The starting design is a 123-residue nanobody (VHH), modelled against a DUF2922 domain-containing protein from Bacillota. It sits across a strand, a helix and the loop that follows that helix. Every structure here is a computer model, and every verdict on binding is a prediction with no measurement behind it.

Target sequence: MKTLELKFTNEDNRVVTISLQDPVESIDPETIRQVMDDMIEANTFFSNGGDLVEKHSARIVERYVEDIEW

Starting nanobody sequence: QVQLVESGGGLVQAGGSLRLSCTASGRNFQVINVAWFRQAPGKERDRVSAIIISSGETWYHDSVKGRFTISRDNAKNTVYLQMNSLKPEDTAVYYCAAVIFDEETGRVDYDYWGQGTQVTVSS

Co-folded model of the target and the binder:
């Protein structure tokens, strides 16, 4: 299971993370930039009193879990 | 397509409480955030509260801080607005609005609104 973490700087100069689950494979950097630009444009819905100002970074996070029987 | 359905509005005396619900339904989308807006007759639509769905971070307009609480139940694709200590000036039509990620297009879509639910607070 993969999580796409999109990080932005808000008006208060704090980092805000918006995550998407199970992104479509092979997401290229330009598509990620466009998605993040669209989120900034959709700005009026964000919650912390500081709107999204600029893109900070993006990453894909994958976690593996193996239960150990005993 | 995504549909938003609000519920929970009604008539209440000043000092009372109401809980609004906003449920998103459809296929192939993820809700990024939800905001509640309200519009009284002759007034512009104002943002009341908002929540980022993935993190649970919240925002409140100063006029409702301490009285209103926004929350989420991601398993039900539902966002709630608990409104306590209601005042006559809270009377308005309340709308939920969403920003979504459309999994079919790979794009962010916004401008999704419910039909609105009337809240009336009598003195």
């Amino acid at each position: 299971m993969k999580t796409l973490e999109l990080k932005f700087t808000n008006e208060d100069n704090r980092v805000v993370t918006i995550s998407l689950q199970d992104p479509v494979e092979s997401i290229d950097p330009e598509t990620i930039r466009q998605v993040m630009d669209d989120m900034i444009e959709a700005n009026t819905f964000f919650s912390n009193g500081g709107d999204l100002v600029e893109k900070h970074s993006a990453r894909i996070v994958e976690r593996y879990v193996e239960d150990i029987e005993w | 397509q995504v549909q938003l359905v609000e519920s929970g509005g009604g008539l209440v005396q000043a000092g009372g409480s109401l809980r609004l619900s906003c449920t998103a339904s459809g296929r192939n989308f993820q809700v990024i955030n939800v905001a509640w807006f309200r519009q009284a007759p002759g007034k512009e639509r104002d943002r009341v509260s908002a929540i980022i769905i993935s993190s649970g971070e919240t925002w409140y307009h100063d006029s409702v801080k301490g009285r209103f609480t926004i929350s989420r139940d991601n398993a039900k694709n539902t966002v709630y607005l608990q409104m306590n200590s209601l005042k006559p000036e809270d009377t308005a039509v309340y709308y939920c609005a969403a920003v979504i990620f459309d999994e079919e297009t790979g794009r962010v879509d916004y401008d999704y609104w419910g039909q609105g639910t009337q809240v009336t607070v009598s003195s």

Residues are numbered sequentially along each chain, not by an antibody convention. At the strand, the binder's Q30 (CDR1) and S54 (CDR2) hydrogen-bond to the backbone of target Q21 and S19, while its F101 (CDR3) rests on target L20. Along the helix, CDR3 residues R107, V108 and Y110 meet target side chains between Q34 and A42. In the loop, target F45 is surrounded by the binder's A35, F37, A97, V99 and W113, and target F46 lies against the binder's N33 and I52. Each round alters the best design so far, called the parent sequence.

Round 1 makes two CDR3 substitutions, A97V and Y110K, and the result outperforms the starting design in silico. The tyrosine lay against target E41 and A42 and hydrogen-bonded to E41. Lysine keeps both neighbours and forms a salt bridge with E41, a natural match for an acidic helix face. Position 97 gives up target F45 and only grazes T44, while the binder's N33 gains a hydrogen bond to that threonine's backbone. The charge pairing is an appealing explanation, but either substitution could be responsible. Both enter the parent sequence.

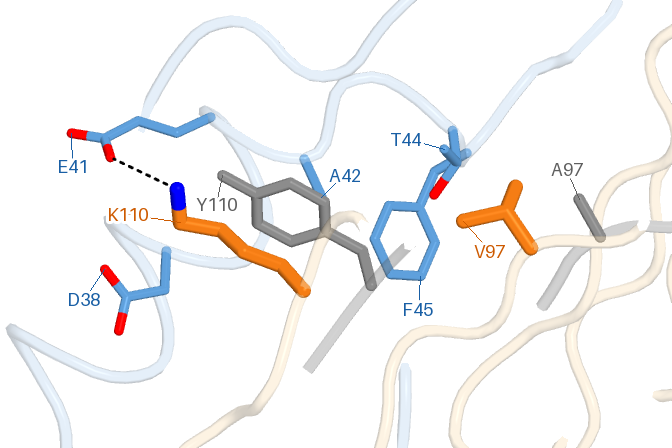
Y110K and A97V near target D38, E41, A42, T44 and F45, with old side chains in gray, new ones in orange and target residues in blue. Dashes in these pictures mark polar contacts in a single prediction; the text follows the consensus of the predictions, so the two can differ.

Round 2 pairs F101L with K110N, both in CDR3, and underperforms the parent sequence by a wide margin. Leucine still reaches target L20, though with less surface to offer than the phenyl ring. The short, neutral asparagine keeps target A42 but loses E41 and the salt bridge. Either loss could matter, and neither substitution is kept.

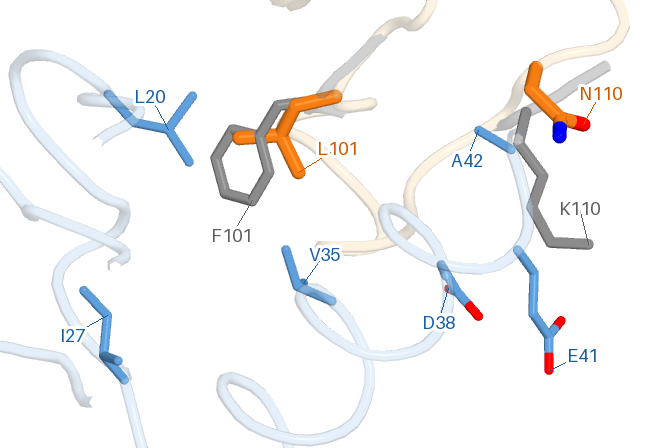
K110N and F101L among target L20, I27, V35, D38, E41 and A42.

In round 3, W59A in CDR2 and V97H in CDR3 leave the design about level with its parent in silico. The tryptophan covered target F46, S47 and N48; alanine keeps the latter two and meets F45 instead. Histidine settles against target T44, which valine only brushed. The large indole may be dispensable, or the two changes may offset each other. The parent sequence stands.

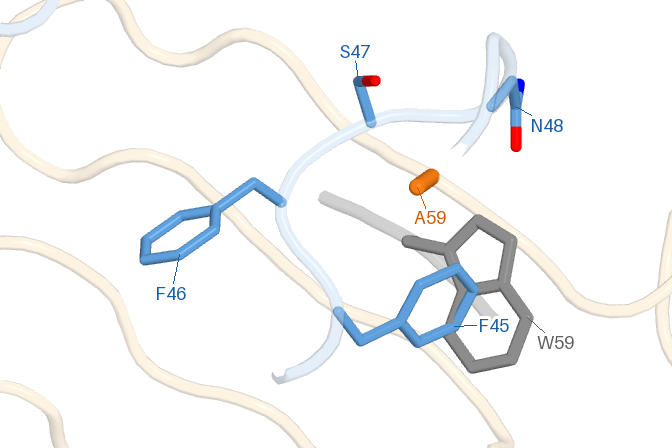
W59A beside target F45, F46, S47 and N48.

Round 4 brings Q30E in CDR1 and V99T in CDR3, and the pair underperforms. Glutamate retains the glutamine's contacts with target L20 and Q21, including the backbone hydrogen bond. Threonine stays on target F45, as valine did, and adds a hydrogen bond to T44. Lost contacts do not explain this, though both substitutions put more polar groups beside hydrophobic side chains. Both are dropped.

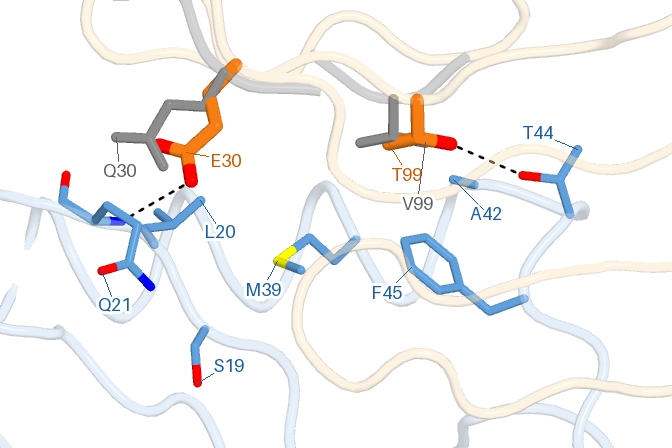
Q30E and V99T with target S19, L20, Q21, M39, A42, T44 and F45.

With W59Q and F101V, round 5 heavily underperforms the parent sequence. Glutamine stays on target F46 and S47 and hydrogen-bonds to the backbone of N48. Valine, however, scarcely reaches target L20, and the binder's A35 and F37 lose target F46. Position 101 has now shrunk in two large setbacks, which suggests that its ring matters, although each time another substitution came along.

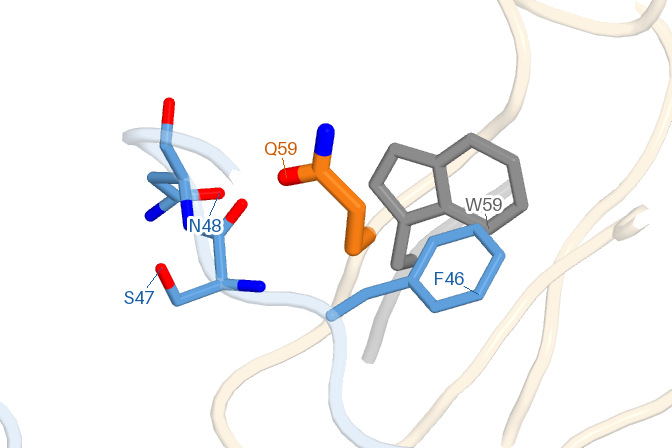
W59Q next to target F46, S47 and N48.

Round 6 tries Q30H with S54N and underperforms in silico. Both positions face the target's strand, and both lose their backbone hydrogen bonds: histidine only skims target Q21, and asparagine merely rests on target S19. An exposed strand edge offers backbone groups that need precisely placed partners, so these losses are a plausible cause. The parent sequence is retained.

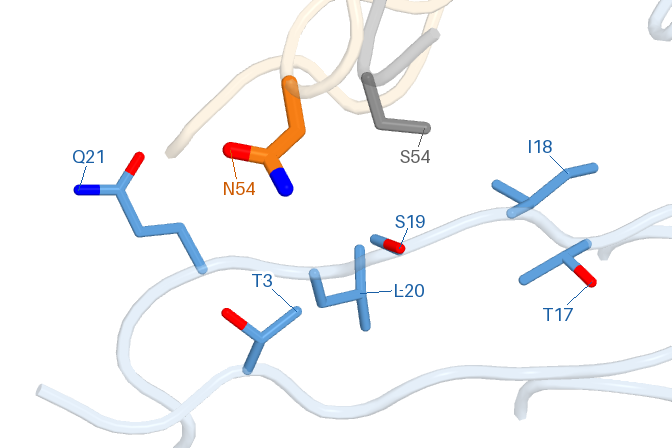
S54N by target T3 and the strand from T17 to Q21.

Round 7 combines S54N with the CDR3 substitution D111E, and this design also underperforms. Here asparagine keeps both the packing and the backbone hydrogen bond with target S19. Position 111, previously without a stable partner, just grazes target N43. The contacts offer little explanation, but they warn that preserving the bond to target S19 is not enough.

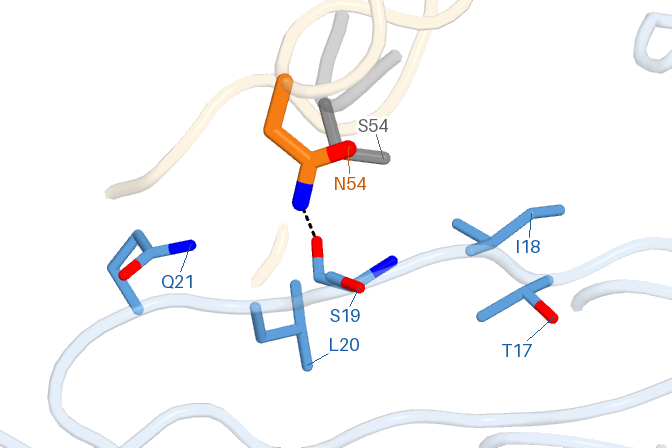
S54N facing target T17, I18, S19, L20 and Q21.

Q30H returns in round 8 alongside S54G, and the design underperforms by a long way. Histidine trades target L20 and Q21 for a hydrogen bond to the backbone of D22. Glycine, lacking the serine's hydroxyl, leaves target S19 and bonds to Q21 through its own backbone. Both positions find new partners, yet the original arrangement along the strand appears to suit this target better.

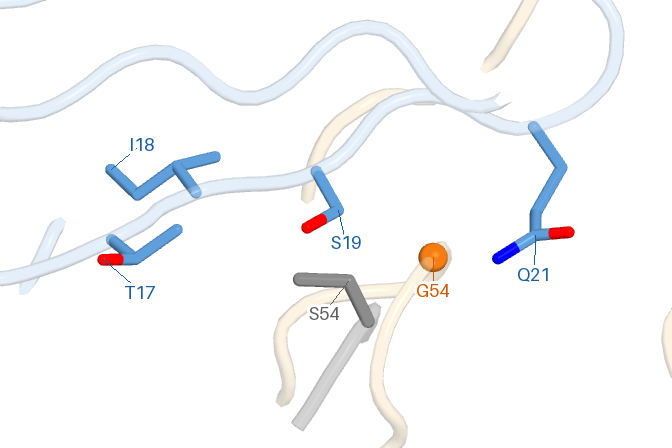
S54G near target T17, I18, S19 and Q21.

Round 9 introduces A50V in CDR2 and R107K in CDR3, which together underperform the parent sequence. Alanine sat against target F46, whereas valine only brushes T44, and the binder's A35 and F37 lose F46 too. Arginine was by now only skimming target Q34 and V35, and lysine makes no lasting contact. A branched side chain at 50 may disturb the seat for target F46, though its effect is not isolated.

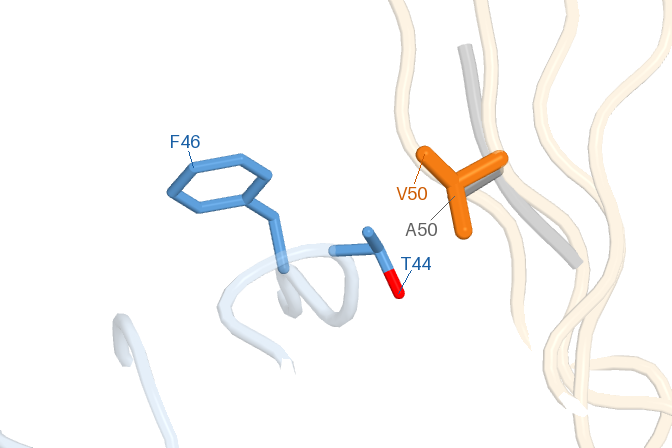
A50V beside target T44 and F46.

In round 10, S54D and K110P underperform sharply in silico. Aspartate still hydrogen-bonds to target S19, but no longer to its backbone. Proline touches target D38 and A42, with a backbone hydrogen bond to T44, but cannot form the salt bridge to E41. It also constrains the CDR3 backbone. Both designs lacking K110 since its arrival have fared very poorly, consistent with a useful charge there, though each carried a second change.

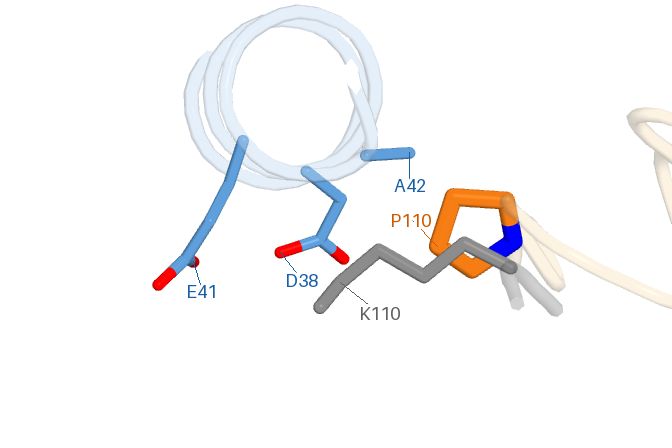
K110P against target D38, E41 and A42.

Round 11, carrying Q30I in CDR1 and T58A in CDR2, underperforms its parent. Isoleucine has no side-chain group for the hydrogen bond to target Q21, and it only glances off L20 and Q21. Position 58 goes from no stable contact to a faint one with target N48. The loosened strand contact is the more visible suspect, and the parent sequence is unchanged.

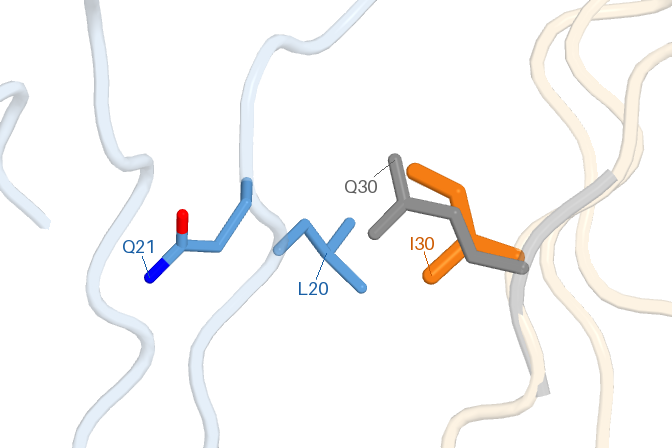
Q30I with target L20 and Q21.

Round 12 tests Q30E alone, and it underperforms in silico. Contacts with target L20 and Q21 persist, as does the backbone hydrogen bond, so they do not account for the result. One possibility is that negative charge is unwelcome close to target D22. This substitution could by itself explain round 4, leaving the effect of V99T uncertain.

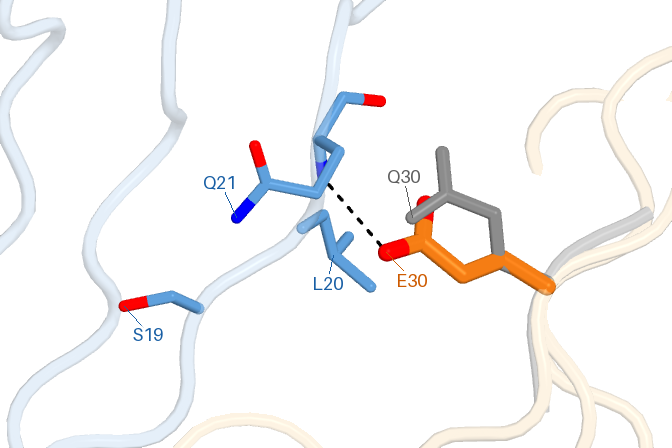
Q30E alongside target S19, L20 and Q21.

A50I and R107E make up round 13, which greatly underperforms the parent sequence. Isoleucine keeps target F46, but the binder's A35 and F37 lose it, as they did with valine at 50, and the binder's I52 loses target I18. Glutamate at 107 finds no steady partner and brings negative charge toward an acidic helix. Crowding, repulsion or both may be at work.

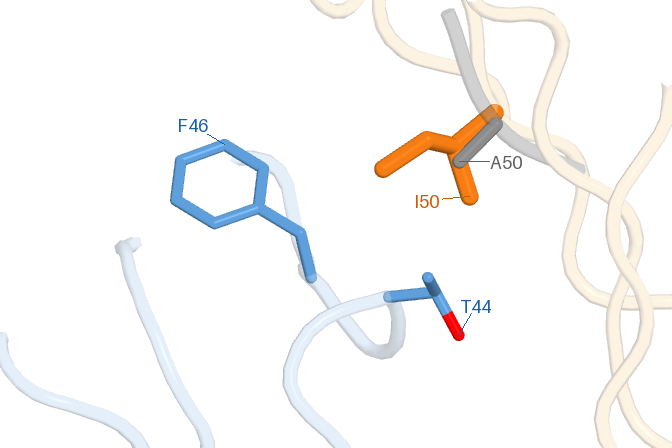
A50I near target T44 and F46.

Round 14 makes the single CDR1 substitution I32V and outperforms the parent sequence in silico. Isoleucine touched target L20, M39 and F45; valine, one carbon smaller, keeps only F45. Perhaps the smaller side chain lets its neighbours settle more comfortably, but the contacts do not show why. The binder's framework R47 gains a hydrogen bond to target N43, though that bond also appeared in rounds 7, 8 and 11, which underperformed. V32 joins the parent sequence.

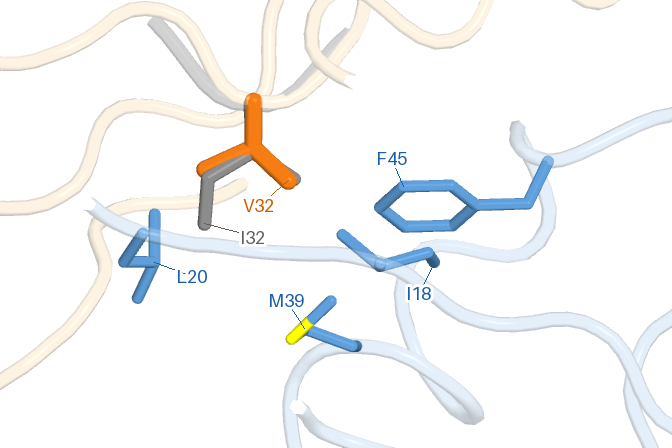
I32V among target I18, L20, M39 and F45.

Round 15 installs two arginines, S54R in CDR2 and G106R in CDR3, and underperforms the new parent. R54 hydrogen-bonds to target T3 and S19 and spreads over L20 and Q21, but gives up the serine's bond to the S19 backbone. Where glycine lightly met target V24, T31 and V35, R106 reaches I27 and the backbone of S26. The wider reach brings no predicted benefit, possibly because long, flexible side chains are costly to hold in place.

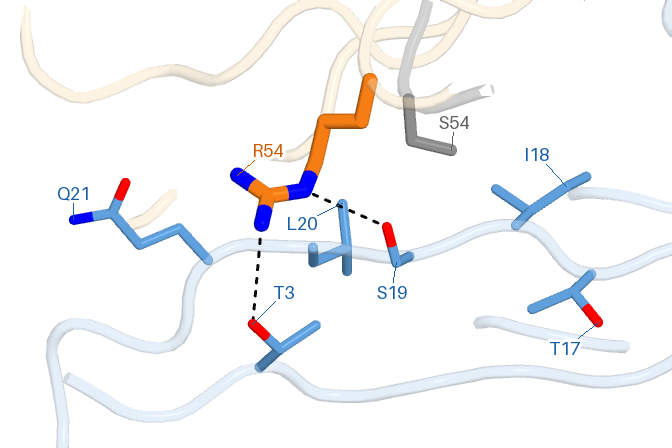
S54R over target T3 and the strand from T17 to Q21.

N33Q, in CDR1, is the only substitution in round 16, and it underperforms. Asparagine hydrogen-bonded to both the backbone and the side chain of target T44. Glutamine stays on target F45 but bonds to the backbone of F46 instead, and the binder's K110 loses its packing on target E41. The amide is the same, so the extra methylene probably carries it past its best partner. N33 stays.

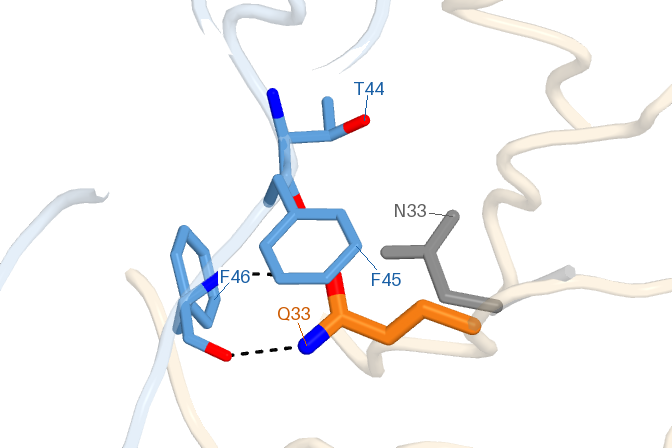
N33Q at target T44, F45 and F46.

Round 17 makes E104V in CDR3 and performs much like the parent sequence in silico. Neither side chain holds a steady contact with the target. The hydrogen bond from binder R47 to target N43 disappears without evident cost, another reason not to credit it for round 14. The substitution is not adopted.

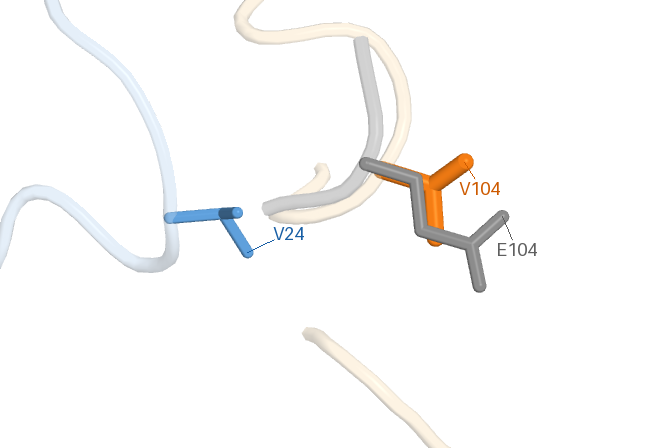
E104V, with target V24.

In round 18, the CDR2 substitution I52Y underperforms severely. Isoleucine rested on target I18, and tyrosine extends to V16 and F46 as well. Meanwhile the binder's N33 and F37 lose contacts with target T44, and its R47 loses target N43. The bulky ring seems to gain its own contacts by disturbing the fit around the loop, so I52 remains.

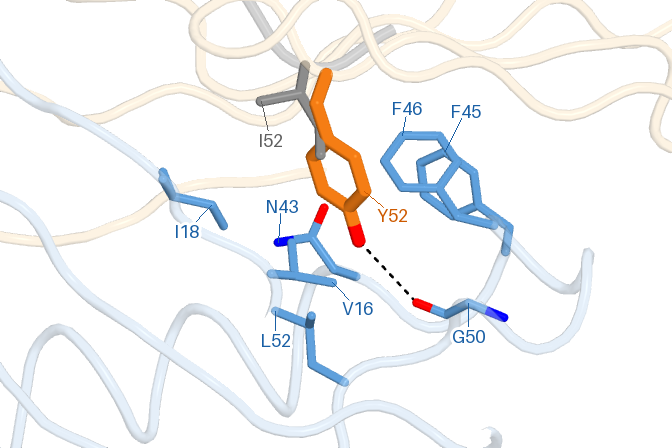
I52Y amid target V16, I18, N43, F45, F46, G50 and L52.

Round 19 reverses a charge with E104K and roughly matches the parent sequence. Lysine, like glutamate, has no lasting partner on the target. Acidic, hydrophobic and basic side chains all perform similarly here, as expected of a position outside the interface.

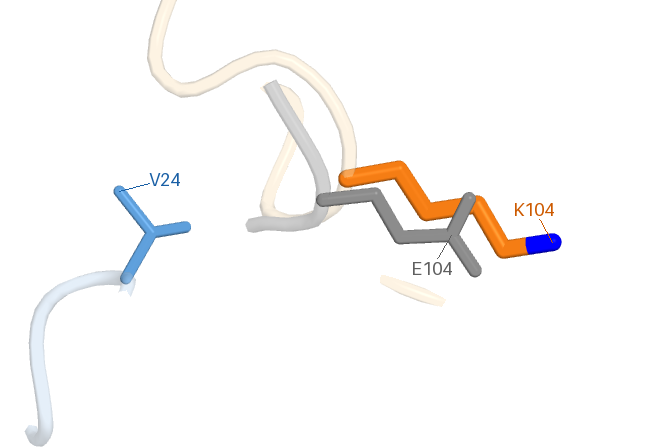
E104K, with target V24.

The best design overall is the one from round 14, carrying I32V, A97V and Y110K. It outperforms the starting design by a large margin in silico, although its predicted interface is only moderately confident.

Final nanobody sequence: QVQLVESGGGLVQAGGSLRLSCTASGRNFQVVNVAWFRQAPGKERDRVSAIIISSGETWYHDSVKGRFTISRDNAKNTVYLQMNSLKPEDTAVYYCVAVIFDEETGRVDKDYWGQGTQVTVSS

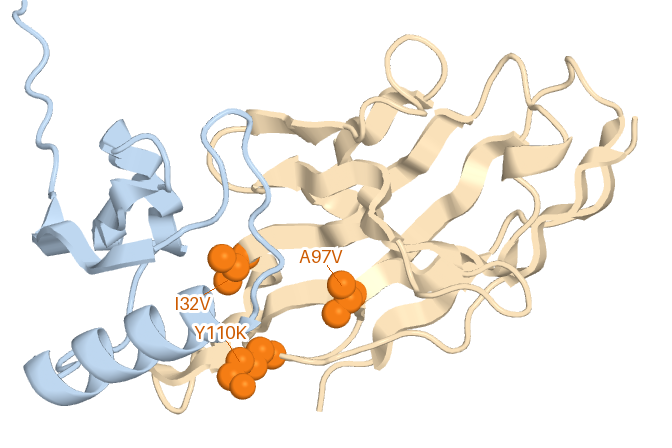
The whole final complex, with the target in pale blue, the binder in pale orange and the side chains that differ from the start as orange spheres.

The predictions favor a binder that fits three neighbouring surfaces closely. Along the target's strand, they favor the binder's neutral Q30 and small S54, hydrogen-bonded to the backbone of target Q21 and S19, with the compact I52 on target I18 and probably an aromatic F101 on target L20. At the target's loop, they favor the binder's short N33 amide on T44, its V32 and V99 on F45, and a seat for F46 lined by its A35, F37, R47 and a small A50. Along the acidic helix, they favor the binder's V108 on target V35 and D38, and probably a lysine at 110 near target D38, E41 and A42.

The clearest things to avoid in the binder, each tested alone, are glutamate at 30, a longer amide at 33 and a bulky tyrosine at 52. Paired substitutions also caution against replacing S54, enlarging A50, shrinking F101 or removing the charge at 110, while position 104 appears free to vary. On this target, predicted binding seems to depend more on well-sized, well-placed side chains than on touching more of the surface.